A minibinder against a Flavobacterium Hsp20 family protein

The target is an Hsp20/alpha crystallin family protein from Flavobacterium, possibly a single domain of it. The site consists mostly of strands and adjoining loops, with an open strand edge beside a patch of aliphatic and aromatic side chains.

Target sequence: MTSKISLLEEENKLLKDSIKRNAENFLHSLHLIGIPHSKISKVGRNDSIAVLVHPFDIKLPEYEIYKIENNKKIKIENNNSTFFNYKFKPKSINDNRIKLVIKIPEKNKFVEINGDITIDIEN

Starting binder, 94 residues: SEVREELREIMEDRGFSRIEIQGPGGSFSLDPDELLEILEENKGDPHLFEILARVLGYLKVEREDPDLSDEERAERIREAAREIAEELREEARR

Predicted starting complex, target first:
């Protein structure tokens, strides 16, 4: 009796772990596609980049969007779509890296998808 | 083809320096000439082909309907990407 119950408990754990791993693998397979609004951004001018989450035939839970500045995560907004605009204003020609993180809830934790987009800037 | 020609015109009118793609295998970028090459030669990774259709769907909707809400825009992009992918797939079979 006791050993059979222990075996069933272990099998149940293995099945739960397999299901959890498949969902995490799917979320980690997402692509972020960045499409700048301008061909070349200008220092001091407001601009934007369209961010697409691919594949597009998925239903996403509400997720959080952060930007990375000086190694700090700064929350921008929540979203549940496969599309959003990220607005920015370059401070200098060297301010040409846009680092984003989306945090997608999965069970009791988050899956983080990183975006690191380089743009062209002129004075 | 008519589809490829329309897509070329959209990309040329819009203009962009590059598209950035971030995925599980890493990141890469595509400039307009590289996108046109993929479109004209009909080759590459099947996933890249679908990403191309999604990008072109976005550009087409941006051009046609600049005042959509984000939710409306996402739906229109999805529809356009499906149509573009289907047309390109059908063309490849000829």

The structures here are computed, and each change in binding reflects how a model rates the variant's interface, with nothing measured. Target residues are always identified as such, and all others belong to the binder.

At the start, the binder's first strand pairs with the target's backbone, E20 with target G34 and Q22 with target L32. Helix 3 lies over target I33, I35, L52 and H54, and helix 4 covers target F56 and F83. Each round makes one or two substitutions in the template, the best design so far.

Round 1 makes F16L, and the modelled interface deteriorates. In the loop before the first strand, F16 only grazes target K39, and leucine only grazes target I35. Neighbouring S17 loses its hydrogen bond to target D120. Such faint contacts explain little, though the ring may help shape the loop.

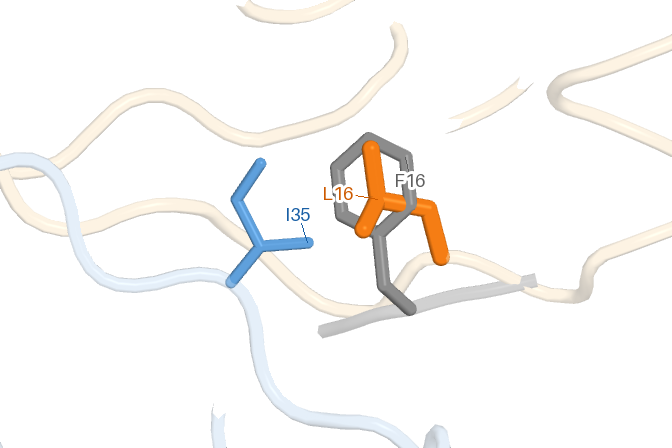
F16L near target I35, with the old side chain in gray, the new one in orange and target residues in blue. Each close-up shows one of several predicted models, with close polar atoms joined by dashes; the text counts only contacts that most of the models share.

Round 2 tries I51R in helix 3, and predicted binding is much weaker. Isoleucine rests against target I33 and H54, whereas the arginine variant cannot be placed reliably on the target. A long, charged side chain probably cannot fit this close, largely nonpolar contact.

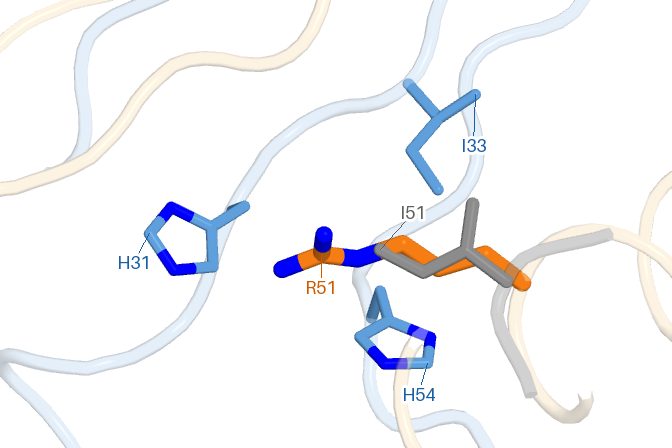
I51R with target H31, I33 and H54.

R14H, in round 3, scores below the template. From helix 1, arginine hydrogen bonds to the backbone of target P36 and H37 and lies against the latter. Histidine keeps only the bond to target P36, and Y58 loses touch with target L52. Arginine's reach and multiple donors seem better suited to this exposed backbone.

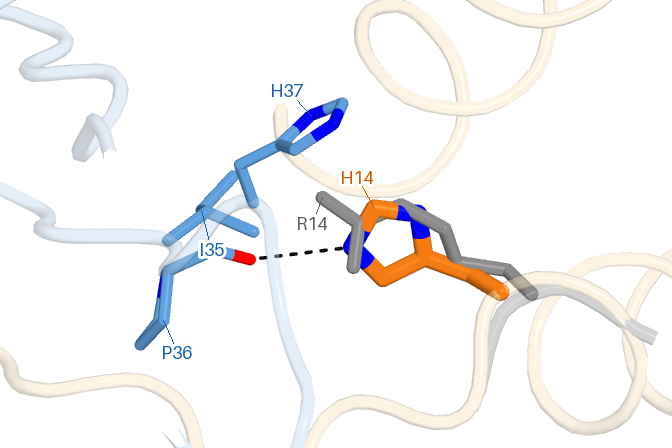
R14H with target I35, P36 and H37.

Round 4 combines S17W with I77V, and the pair is predicted to be harmful. Serine hydrogen bonds to target D120 and the backbone of target K39, while tryptophan merely brushes that lysine. In helix 4, valine is a carbon shorter than isoleucine and no longer holds against target F83. Either loss could be responsible.

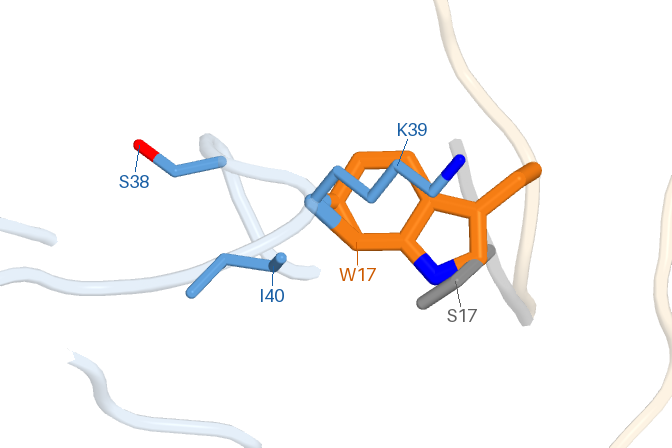
S17W with target S38, K39 and I40.

With Q22N and D70N in round 5, the modelled interface improves. N22 does what glutamine did, pairing with target L32, lying against target G115 and D116, and bonding to the latter's backbone. In helix 4, N70 keeps aspartate's contact with target F83, adds target F84 and hydrogen bonds to target N79. E71 gains a hydrogen bond to target N80, and R78 a salt bridge to target D57.

A neutral amide may sit more comfortably than a carboxylate beside aromatic rings, but the two substitutions are not tested separately. The gain comes despite S17 losing its bond to target D120. This variant becomes the template.

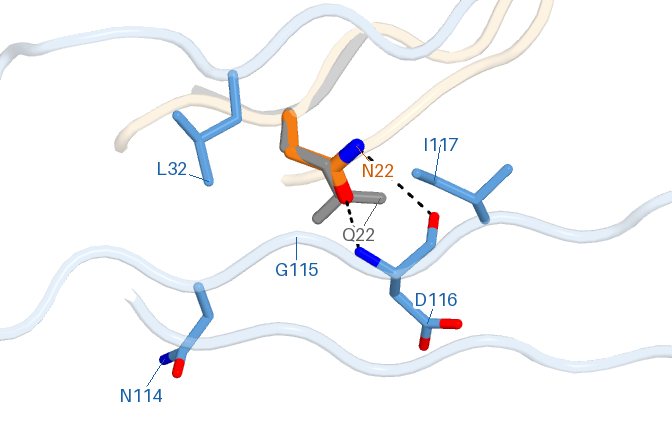
Q22N with target L32, N114, G115, D116 and I117.

Round 6 makes I19V, which leaves predicted binding about the same. Both side chains reach from the first strand to target I35, so the smaller branched residue appears sufficient. The R78 salt bridge to target D57 disappears at no evident cost. The template keeps isoleucine.

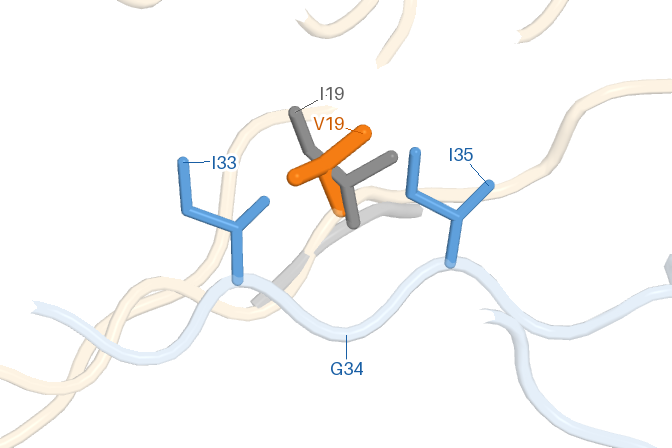
I19V with target I33, G34 and I35.

F16N and I77K come together in round 7, and the variant scores far below the template. No trustworthy bound arrangement emerges, so the new contacts are unknown. Previously F16 skimmed target K39 and I77 pressed on target F83. Replacing hydrophobic residues with polar ones could disturb the loop, the aromatic contact or the binder's own fold.

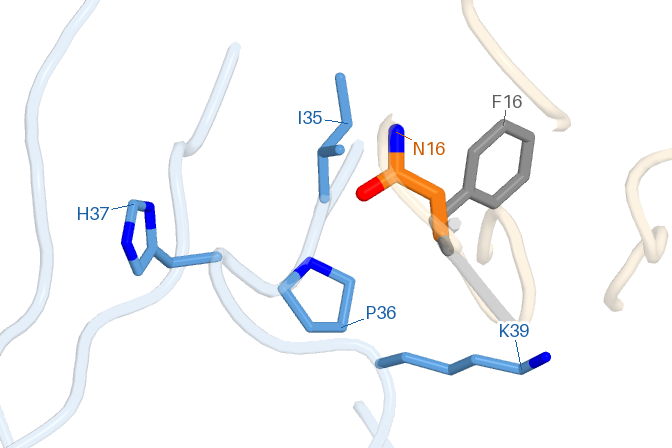
F16N, laid onto the template's pose, with target I35, P36, H37 and K39.

Round 8 reverses a charge in helix 3 with R54E, and predicted binding is stronger. Arginine lay against target L52 and F56 and hydrogen bonded to target V53 and T82. Glutamate gives up those bonds, stays against target F56, and both touches and hydrogen bonds to target H54. A shorter side chain that accepts hydrogen bonds plausibly suits this histidine better.

Contacts change farther away too. R14 bonds to the backbone of target I35, G15 makes a backbone hydrogen bond with target K39, and F16 settles on target I35, while I51 leaves target I33. The benefit may therefore involve the overall fit. E54 joins N22 and N70 in the template.

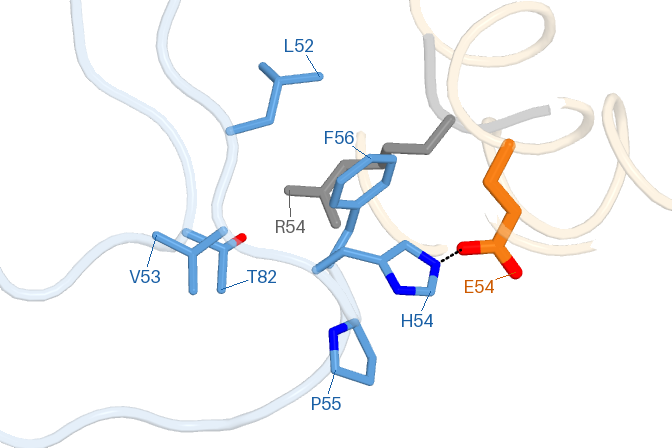
R54E with target L52, V53, H54, P55, F56 and T82.

In round 9, F16M and S17D together make the modelled interface deteriorate. Methionine leaves the phenylalanine's place on target I35 and hardly touches target H37 and K39. Aspartate trades serine's hydrogen bonds for a salt bridge to target K39. The binder shifts, and R14 and G15 lose bonds to the target's backbone. The new charge pair apparently cannot make up for the rearranged loop.

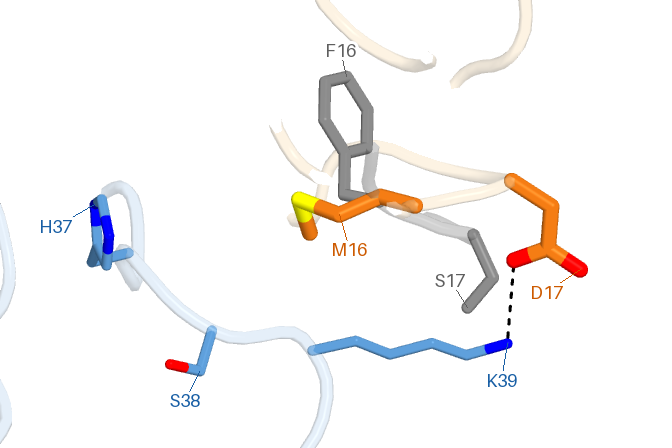
S17D and F16M with target H37, S38 and K39.

I38V, in round 10, is predicted to be harmless. Neither residue at this helix 2 position makes lasting contact with the target, which fits the lack of effect, although N22 loosens against target D116. The substitution is not kept.

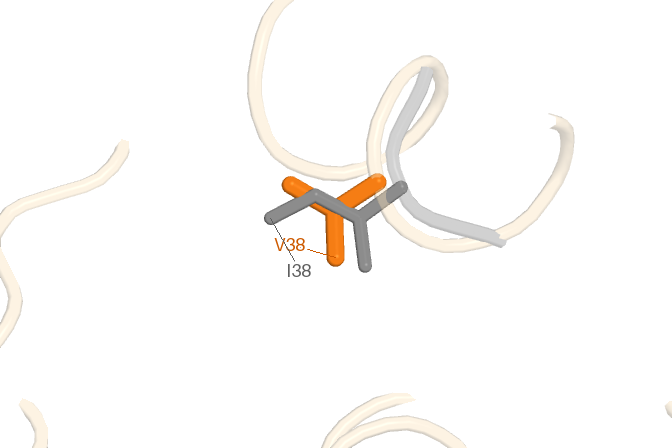
I38V, with no target residue close enough to be drawn.

Round 11 tries R73H in helix 4, and it scores below the template. Histidine touches target F83 just as arginine does. Elsewhere, R14 and F16 lose their contacts with target I35, and I51 leaves target H31. Arginine's long, flat-tipped side chain may cover the aromatic ring better, but the contacts alone do not settle the cause.

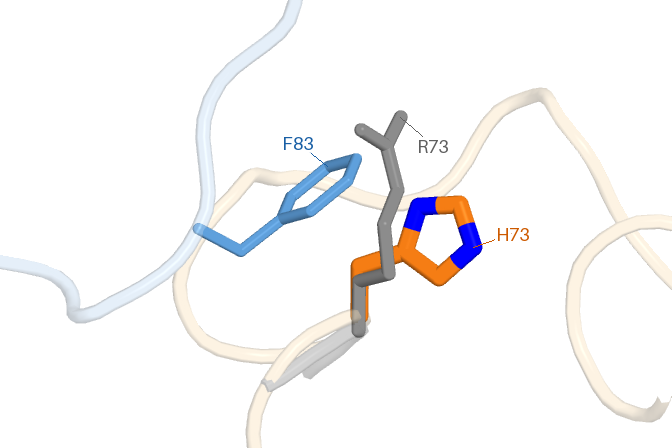
R73H with target F83.

Round 12 pairs G25E with E34D, and the modelled interface is essentially unchanged. In the loop after the first strand, glutamate touches and hydrogen bonds to target H31, where glycine made no regular contact. Position 34 in helix 2 stays clear of the target with either acid. The added bond brings no visible gain, and the template stands.

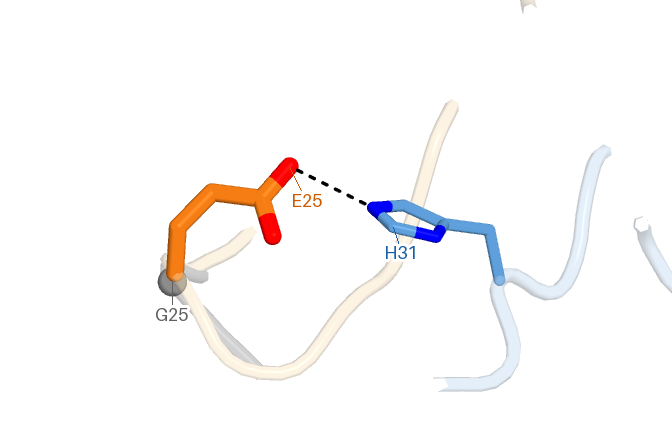
G25E with target H31.

With D45F and I77S in round 13, predicted binding is weaker. The loop residue D45 had no stable partner on the target, while phenylalanine reaches target I5 and E9, outside the main site. Serine abandons isoleucine's contacts with target F56 and F83. The binder shifts, and G15 and F16 lose their hold. Uncovering the aromatic patch could explain the decline, as could the pull of the new phenylalanine.

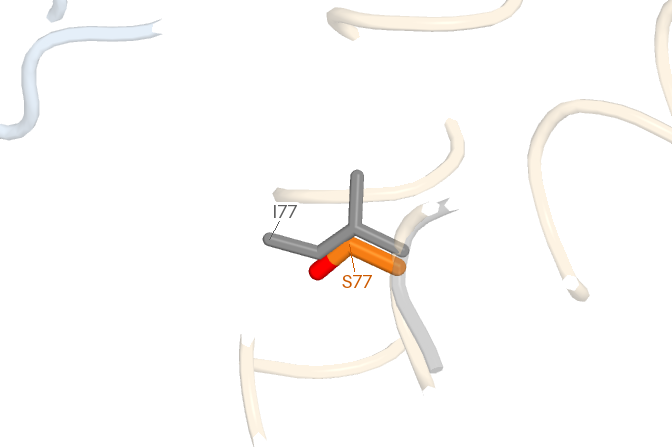
I77S, with no target residue close enough to be drawn.

Round 14 makes N22E and N70D, a combination predicted to be harmful. E22 keeps the strand pairing and touches target G115, but lacks asparagine's additional hydrogen bonds to the backbone of target L32 and D116. D70 stays on target F83 but loses the bond that N70 makes to target S81 in this template. Carboxylates cannot donate hydrogen bonds as amides do, and E22 may also be repelled by target D116. Their separate shares remain unknown.

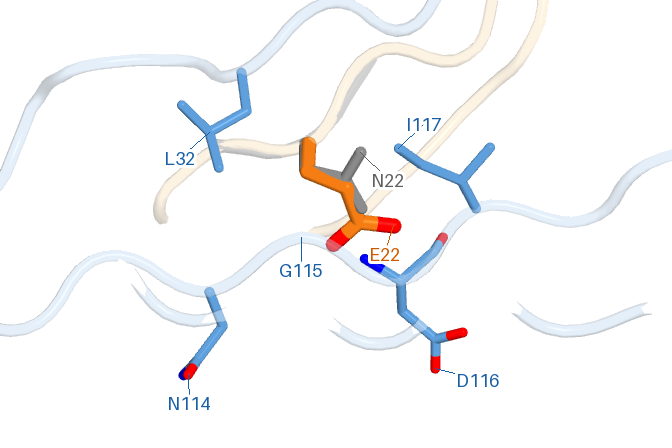
N22E with target L32, N114, G115, D116 and I117.

G15D, in round 15, scores about level with the template. Glycine's backbone hydrogen bond to target K39 gives way to side-chain contact and a salt bridge with the same lysine. R14 and F16 lose target I35, while E54 gains target L52 and Y58 gains target A50. The exchanges seem to cancel, and glycine stays.

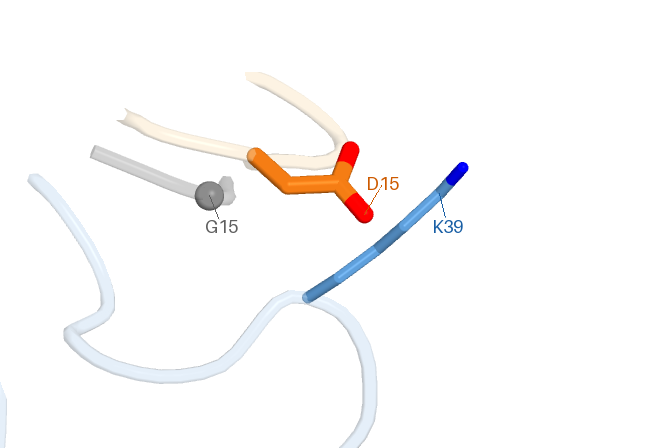
G15D with target K39.

Round 16 combines F16I with I51V, and the modelled interface deteriorates. Isoleucine makes only glancing contact with target I35 and P36, whereas phenylalanine sat against the former. Valine preserves the contacts of position 51 with target H31 and H54. This pattern and round 1 point toward position 16, although valine is not tested alone.

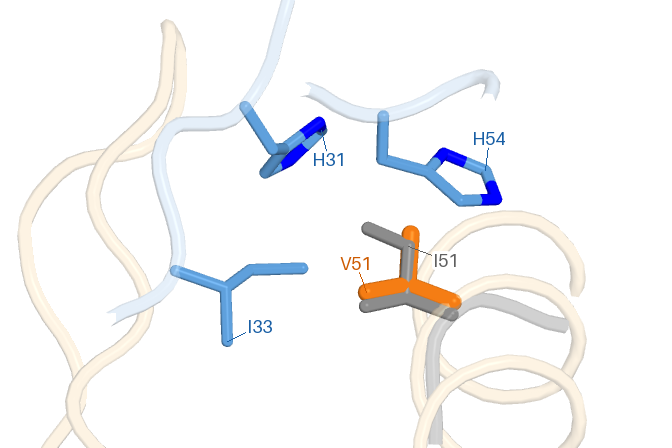
I51V with target H31, I33 and H54.

Round 17 makes G15D and E20V, with no appreciable change in predicted binding. D15 again replaces the backbone bond to target K39 with a salt bridge. Valine, like glutamate, pairs with target G34 and touches target I117. Since G15D alone is also neutral, the charge at position 20 appears dispensable, as suits a residue that pairs through its backbone. Neither substitution is kept.

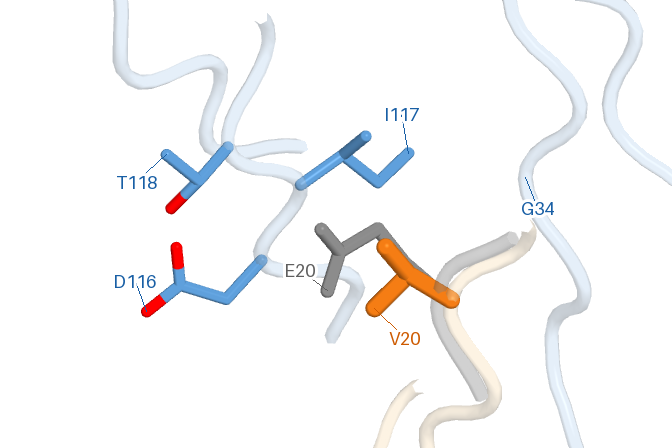
E20V with target G34, D116, I117 and T118.

The best design overall is the template from round 8, carrying Q22N, R54E and D70N. It scores far above the starting binder, and its interface is predicted with confidence.

Final sequence: SEVREELREIMEDRGFSRIEINGPGGSFSLDPDELLEILEENKGDPHLFEILAEVLGYLKVEREDPDLSNEERAERIREAAREIAEELREEARR

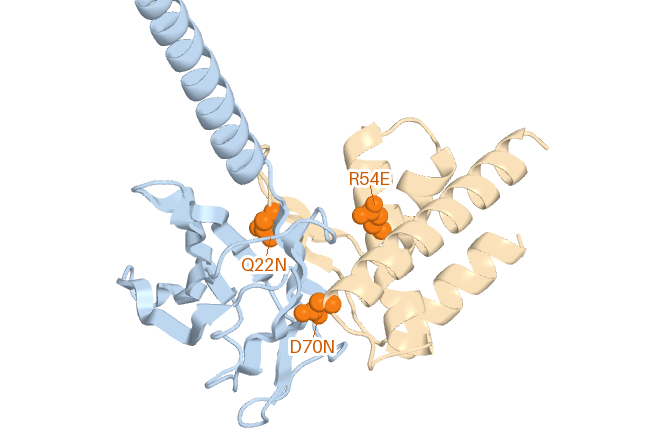
The final complex, with the target in pale blue, the binder in pale orange and the side chains that differ from the start as orange spheres.

Against this target, the predictions favor a strand that pairs through positions 20 and 22 with target G34 and L32, flanked by hydrophobic cover for target I33 and I35 from I19, I21, V55, Y58 and L59. Valine is tolerated at 19 and 20. Near target H54 they favor a compact nonpolar residue at 51 and glutamate over arginine at 54. Around target F56 and F83 they favor arginine at 73 and isoleucine at 77, though 77 is only ever changed alongside another position. Asparagines at 22 and 70 are favored as a pair over acids.

Along target residues 35 to 39, the models prefer arginine at 14, phenylalanine at 16 and, less certainly, serine at 17. They argue against arginine at 51, histidine at 14 or 73, and smaller or polar replacements at 16 and 77. An extra polar contact at the rim, from position 15 or 25, brings no predicted gain.